Designing a minibinder for L-threonylcarbamoyladenylate synthase

The surface this binder covers is a patch of strands and loops that mixes hydrophobic side chains with serines and charged residues. It belongs to L-threonylcarbamoyladenylate synthase from Oscillospiraceae.

Target sequence: MYKVLKPCAETYKLAGEAIKRGKVIVVPTDAVYAVVCDAFNKEAVERLREIRQSPQDKPLSLIIDKKDIDKYCHIKNETYKSIIDALLPGKVSFLVNKKGDIFTDAVPNSDAICIFWQDNETKGVYEESGTVLAISSANKAGLPEAITLEQAISFFEDEVELFIDSGEERGNKGTTQLDIRNDSISIMRESPMFPLVEINKVLEAKGIPALRKV

Starting binder, 67 residues: MKTLEEMYDLLMGEKADKISFPPDVTPEEIYEKFEELYNEFKDIAKNEDDLYDRLFYNLKEHFFDNI

Computed backbone of the complex, before any changes:
């Protein structure tokens, strides 16, 4: 039997406890609903992929506080650090080279991880979990993303023990994804939720050169 | 039912700008995955609209995390 709870401090404590028990929960983001679990718990990561019906070798994005990115990742230069600091928390995710053999369950067969950090319910769950979270969209693989709580519930029901309800629709697409592994920045995906023109307004306000599509 | 090539041309013509493929993915890799999905779904889809939707969302799922 699943629970549906509103965002509040008590909900985040319950979510954190579920994560520590190796459970998968549904949480809203700045746009679509997501499933999350403990990125260091192999069984939880396998369960997350199982209930999403996705391949067990598909890389998942990771929720990592921007202050801890240097702990896990190689950041190429100070300009890239400034870009991360300018855009996170936000509707941007970053593909970054990871340090060593870490997150091998959530990100198998890859030297890179995709980092997600938003100032919303995902942060509340992260803080109460005390771990790095694996995250993916709250839908069965190959179907449209869940933009409402009802859609997220319809996908998972009792496969998930906790749904956090945003109480509103926030958007229908994921983050803009930036690849910062190389000597130049690549735009892997430009989301209408935070398009390049809006990103460049933020960067310009901070004296950082604009990004261009190639 | 449209053939593989007809469906590829139709879907990519209508939806390519709605799928932001990673910059290092080649057109050959996209077509190869599309062919795999087409052969998986062509005999089980209810109609052409259903086949189209299965192809679009599974192609998108394969190349991108939707979060």
């Amino acid at each position: 039997m699943y629970k549906v709870l509103k965002p509040c401090a008590e909900t985040y404590k319950l979510a954190g406890e579920a994560i520590k028990r190796g459970k998968v929960i549904v949480v809203p983001t700045d746009a679509v609903y997501a499933v999350v679990c403990d990125a260091f718990n192999k069984e939880a990561v396998e369960r997350l992929r199982e209930i999403r019906q996705s391949p067990q070798d598909k890389p998942l994005s990771l929720i990592i506080d921007k202050k801890d990115i240097d702990k896990y990742c190689h950041i190429k230069n100070e300009t890239y650090k400034s870009i991360i600091d300018a855009l996170l928390p936000g509707k941007v995710s970053f593909l970054v080279n990871k340090k060593g053999d870490i997150f091998t369950d959530a990100v198998p067969n890859s030297d890179a991880i995709c980092i997600f950090w938003q100032d919303n319910e995902t942060k509340g769950v992260y803080e109460e979990s005390g771990t790095v979270l694996a995250i993916s969209s709250a839908n069965k693989a190959g179907l449209p993303e869940a933009i409402t709580l009802e859609q997220a519930i319809s996908f998972f029901e009792d496969e998930v023990e906790l749904f956090i309800d945003s109480g509103e629709e926030r958007g229908n697409k994921g983050t803009t994804q930036l690849d910062i592994r190389n000597d130049s920045i690549s735009i892997m995906r430009e989301s209408p939720m935070f398009p390049l023109v809006e990103i460049n307004k933020v960067l310009e306000a901070k004296g950082i050169p604009a990004l261009r599509k190639v | 039912m449209k053939t593989l090539e007809e469906m590829y041309d139709l879907l990519m013509g209508e939806k390519a700008d709605k799928i932001s493929f990673p910059p290092d993915v080649t057109p050959e890799e996209i077509y190869e995955k599309f062919e795999e999905l087409y052969n998986e779904f062509k005999d089980i889809a209810k109609n052409e609209d259903d086949l189209y939707d299965r192809l679009f969302y599974n192609l998108k799922e394969h190349f991108f995390d939707n979060i």

All structures here, and all verdicts on binding, are computed rather than measured. The starting binder meets the target mainly through its third helix and C-terminal tail. Each design makes changes to the best binder so far, called the incumbent.

The Lys18 to Glu mutation greatly boosts predicted affinity for the target. Lys18, in the binder's first helix, has no stable partner, whereas Glu18 forms a salt bridge with target Lys173. Nearby, binder Asp17 gains a backbone hydrogen bond with target Glu190 and a salt bridge with target Lys213, although some packing against target Arg189 is lost. The charge reversal probably helps settle this helix beside the target's lysines. This design becomes the incumbent.

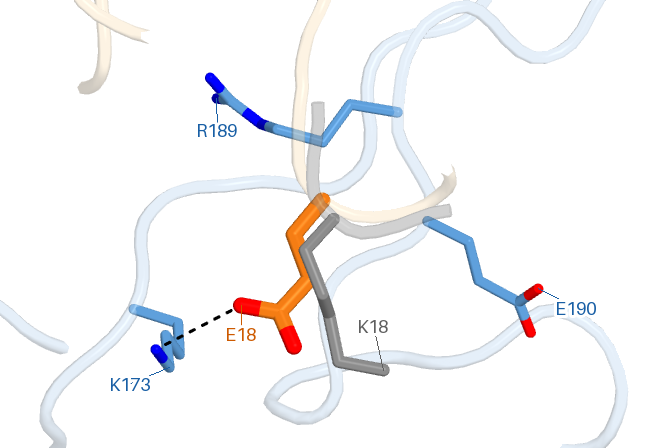
Lys18 to Glu near target Lys173, Arg189 and Glu190, with the old side chain gray, the new one orange and target residues blue. Only one of the repeated predictions is pictured each time, with dashes for its possible hydrogen bonds; only those that persist from model to model count as bonds in the text.

What happens to predicted binding with Glu61 to Lys is that it drops sharply. Glu61, in the binder's third helix, forms salt bridges with target Arg52 and Lys58. The variant cannot be placed reliably on the target, but repulsion between lysine and those two positive side chains is a likely cause. Glu61 stays.

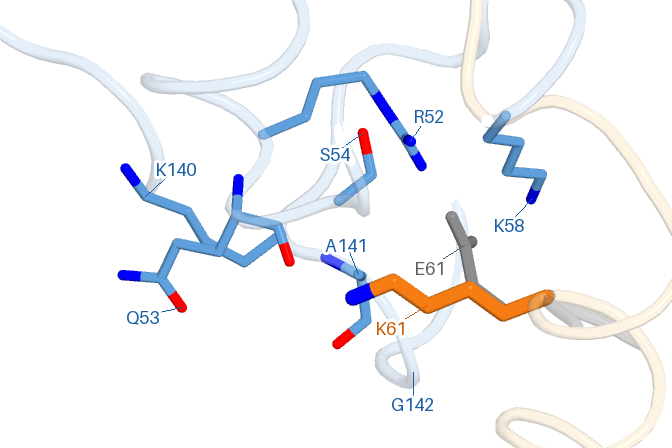
Glu61 to Lys, with target Arg52, Lys58 and Ala141.

Following Ile19 to Ala, Tyr57 to His and Phe64 to Tyr, the binder is predicted to bind far more weakly. In the incumbent, loop residue Ile19 only grazes the target, Tyr57 in the third helix lies against target Gly142, Leu143 and Pro144, and Phe64 in the tail rests on target Cys114, Gln177 and Met188. Disturbed packing is plausible, but with three changes and no dependable model of the complex, the cause stays open. None is kept.

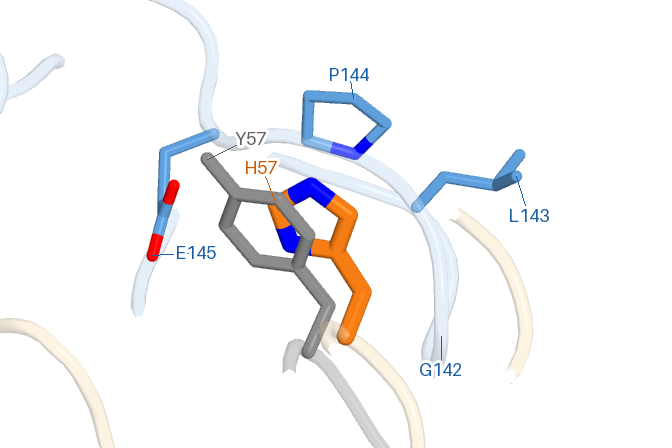
Tyr57 to His beside the target loop from Gly142 to Glu145.

Checked in silico, Asp65 to Tyr looks like a large downgrade. Asp65, in the binder's tail, hydrogen bonds to target Ser61. Tyrosine trades that bond for packing against target Pro59, Leu60, Leu95, Cys114 and Met188, while binder Phe64 loses its own packing on target Cys114, Gln177 and Met188. The two rings may compete for one patch, adding to the cost of the lost bond. The incumbent stands.

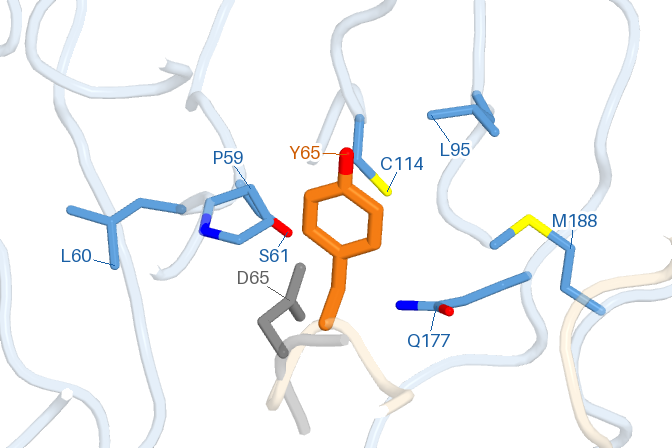
Asp65 to Tyr among target Pro59, Ser61, Leu95 and Cys114.

In the variant with Pro22 to Met, Glu61 to Asp and His62 to Arg, the binder's modelled hold on the target is weaker. Met22, in a binder loop, reaches target Pro59, Asp61 preserves both salt bridges, and Arg62 loses the histidine's faint contact with target Lys58. Elsewhere, hydrogen bonds from binder Asp17 to target Glu190 and from binder Ser20 to target Gln177 disappear. Those losses may outweigh new tail contacts, but no single change can be blamed, and all are dropped.

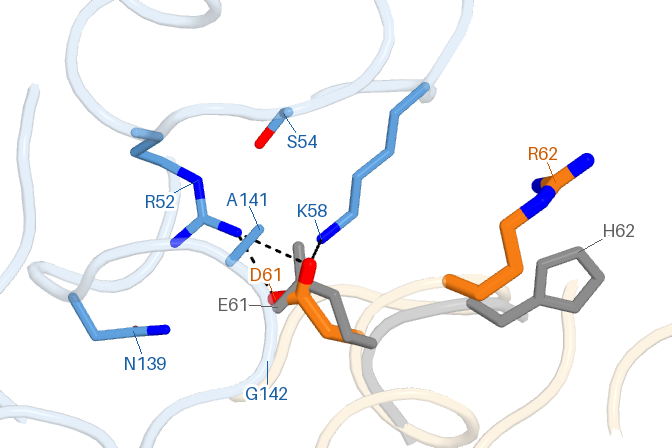
Glu61 to Asp and His62 to Arg, with target Arg52, Lys58 and Ala141.

If Asp17 to Tyr goes ahead, the incumbent is expected to be roughly matched as a binder. This first-helix position keeps its backbone hydrogen bond with target Glu190. Tyrosine gives up the salt bridge to target Lys213, but replaces a like-charge encounter with Glu190 by packing, so the effects may cancel. The incumbent keeps Asp17.

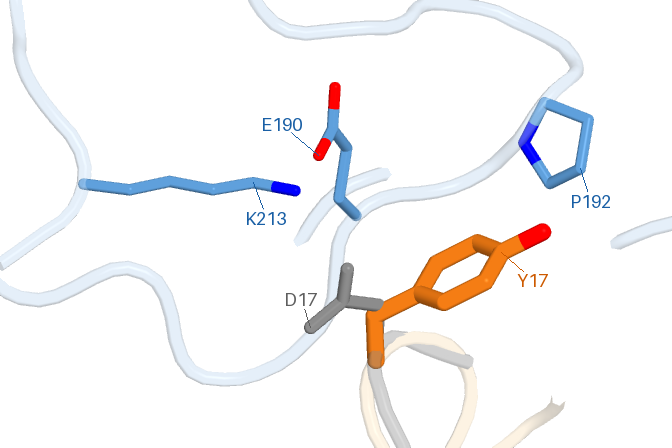
Asp17 to Tyr near target Glu190, Pro192 and Lys213.

The combination of Asn58 to Thr, Lys60 to Leu and Asp65 to Phe severely compromises predicted affinity. In the incumbent's third helix, Asn58 only brushes target Gly142, while Lys60 pairs with target Glu145. Leucine cannot make that salt bridge, and phenylalanine cannot replace the hydrogen bond from binder Asp65 to target Ser61. Either loss could matter, though the variant yields no trustworthy bound structure. The changes are discarded.

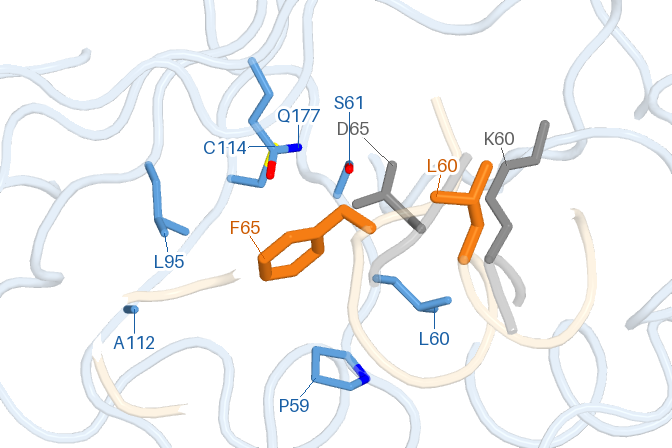
Asp65 to Phe and Lys60 to Leu, with target Pro59, Ser61, Leu95 and Cys114.

With Asp17 to Ser, Glu61 to Asp and Ile67 to Val, predicted binding goes up. Binder Ser17 keeps the backbone bond to target Glu190 without putting a negative charge beside it. The shorter Asp61 still bridges target Arg52 and Lys58 and adds a hydrogen bond to the backbone of target Gly142. At the binder's C-terminus, Val67 stays against target Phe116, Ile135 and Ser136, exchanging contact with Ala34 for Ser137. The credit belongs to the set, especially as Asp61 also appears in an earlier, weaker design. All three pass into the new incumbent alongside Glu18.

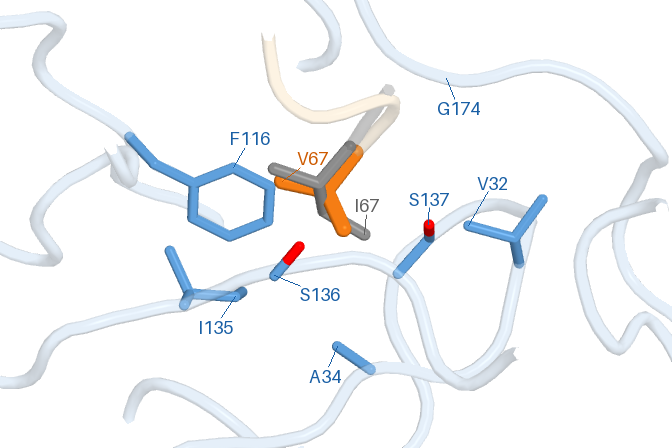
Ile67 to Val among target Ala34, Phe116, Ile135 and Ser137.

Following Asp65 to Tyr on this new incumbent, the binder is predicted to bind much more weakly. The ring again lies on target Pro59, Leu60, Leu95 and Cys114, at the expense of hydrogen bonds to both the side chain and backbone of target Ser61. Binder Asp61 also loses its salt bridge with target Lys58. The added packing apparently fails to repay these polar losses, and Asp65 stays.

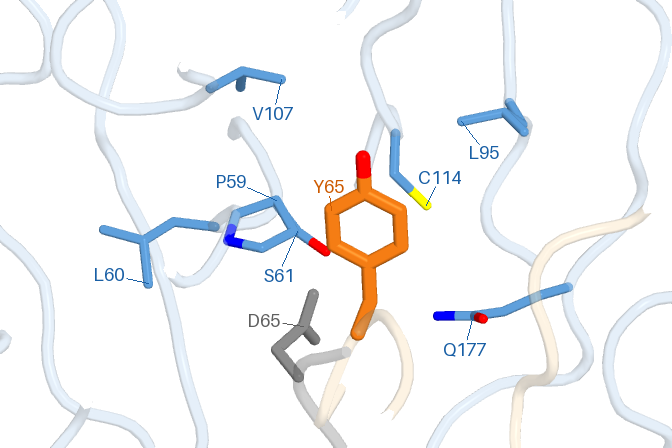
Asp65 to Tyr, with target Leu60, Ser61, Leu95 and Cys114.

Checked computationally, Ser20 to Gly, Asp24 to Glu and Asp65 to Tyr together look like a downgrade. In the loop after the binder's first helix, Gly20 gives up serine's hydrogen bonds to target Gln177 and Arg189, while Glu24 gains a salt bridge with target Arg181. Tyr65 again sacrifices the bonds to target Ser61. The decline is milder than with tyrosine alone, suggesting that one or both loop changes soften it, but the incumbent remains.

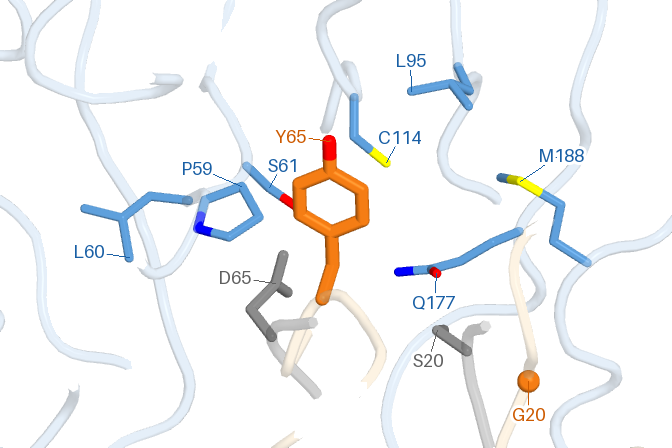
Asp65 to Tyr and Ser20 to Gly, with target Ser61, Cys114, Gln177 and Met188.

In the variant with Ser20 to Gly, Phe64 to Ser and Asp65 to Tyr, the binder's computed hold is essentially unchanged. Gly20 and Tyr65 again forfeit side-chain hydrogen bonds. Binder Ser64 exchanges the phenyl ring's packing for hydrogen bonds with target Lys58 and Arg189, and Tyr65 covers a patch including target Pro59 and Cys114, where Phe64 sits in the incumbent. This fits the idea that the patch suits one aromatic ring better than two, although Ser64 is not tested alone. The design is not adopted.

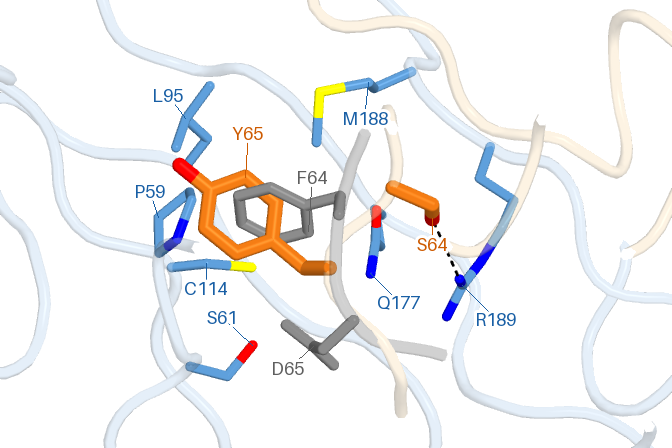
Asp65 to Tyr and Phe64 to Ser, with target Pro59, Cys114 and Arg189.

If Asp24 to Glu goes ahead by itself, the incumbent is predicted to be about equalled. Neither acid makes a lasting contact from this binder loop, so the earlier salt bridge to target Arg181 seems to depend on the accompanying changes. Asp24 is retained.

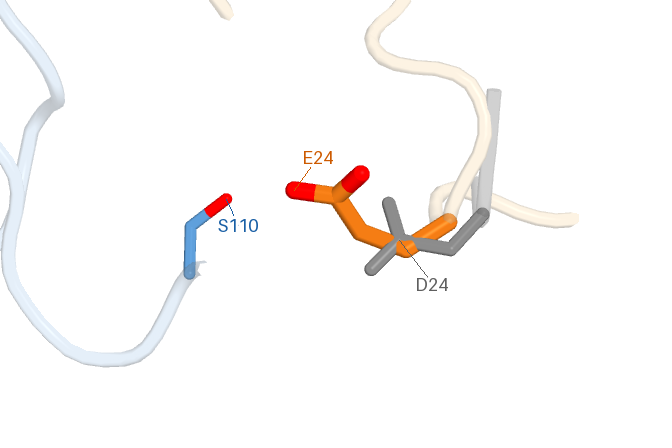
Asp24 to Glu, with target Ser110.

Changing Phe64 to Arg, Asp65 to Glu and Val67 to Ile compromises predicted affinity. Binder Arg64 still touches target Pro59 but leaves Cys114 and Gln177, and the longer Glu65 misses the hydrogen bonds to target Ser61. Binder Ile67 reaches target Thr29 and Ala34 without rescuing the design. Charge alone seems insufficient to reproduce the contacts of Asp65, though the three effects cannot be separated. The incumbent's tail is kept.

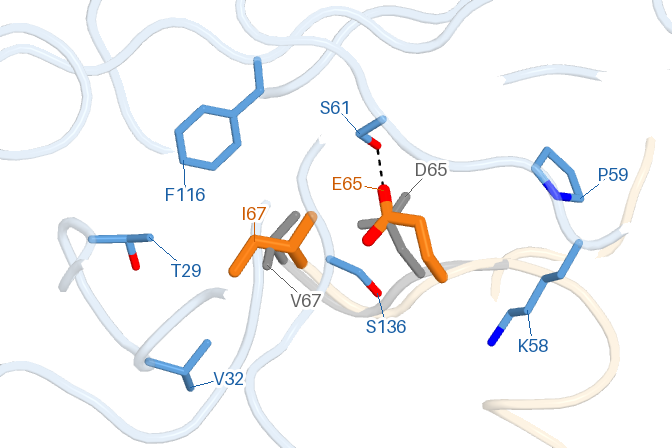
Val67 to Ile and Asp65 to Glu, with target Thr29, Ser61, Phe116 and Ser136.

What happens to modelled binding with Phe63 to Leu is that it goes down. Binder Phe63 only skims target Pro59, and leucine has no steady contact, so direct packing explains little. Binder Asp65 does lose its bond to the backbone of target Ser61, hinting that the ring helps position the tail. Phe63 stays.

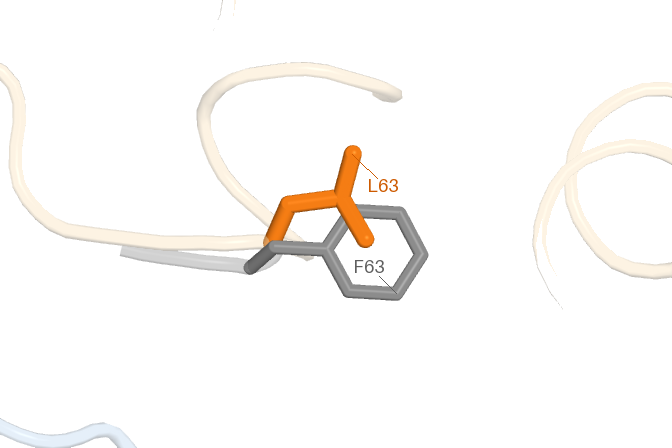
Phe63 to Leu, with no target residue near enough to draw.

Following Tyr57 to Phe, the binder is expected to bind about as strongly as before. The ring remains on target Pro144 while losing contact with Leu143, and binder Phe64 picks up target Met188. The hydroxyl appears dispensable, but the change is not carried forward.

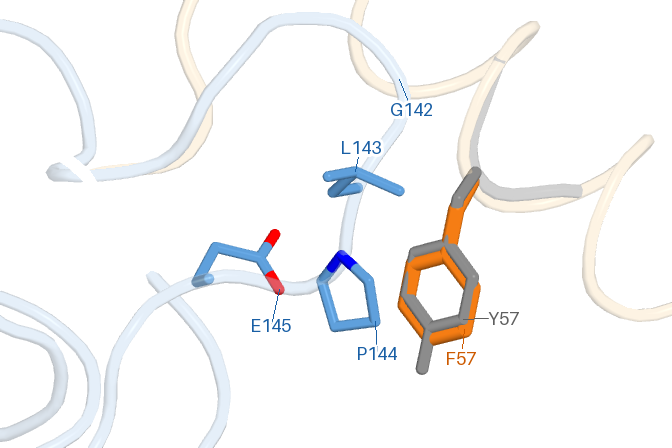
Tyr57 to Phe beside target Leu143, Pro144 and Glu145.

The best design overall carries Asp17 to Ser, Lys18 to Glu, Glu61 to Asp and Ile67 to Val. Its interface is modelled with confidence, and it is predicted to bind far better than the starting binder.

Final sequence: MKTLEEMYDLLMGEKASEISFPPDVTPEEIYEKFEELYNEFKDIAKNEDDLYDRLFYNLKDHFFDNV

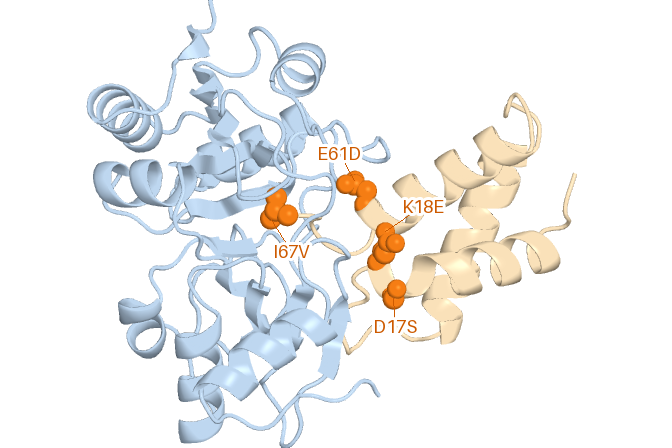
The whole final complex, with the target pale blue, the binder pale orange and the side chains that differ from the start as orange spheres.

The predictions favor a binder that answers this target's positive charges with acids: glutamate at binder position 18 for target Lys173, and an acid at 61 for target Arg52 and Lys58, best as aspartate together with Ser17 and Val67. In the binder's tail they favor phenylalanine at 63 and 64, aspartate at 65 to hydrogen bond with target Ser61, and a branched hydrophobic residue at 67 against target Phe116 and Ile135. Binder Ser20 and Lys60 supply further polar contacts, though neither is tested alone. There is latitude at binder position 17, in the choice of acid at 24, and between tyrosine and phenylalanine at 57. The predictions argue against lysine at 18 or 61, leucine at 63, and an aromatic residue at 65 while Phe64 remains beside it.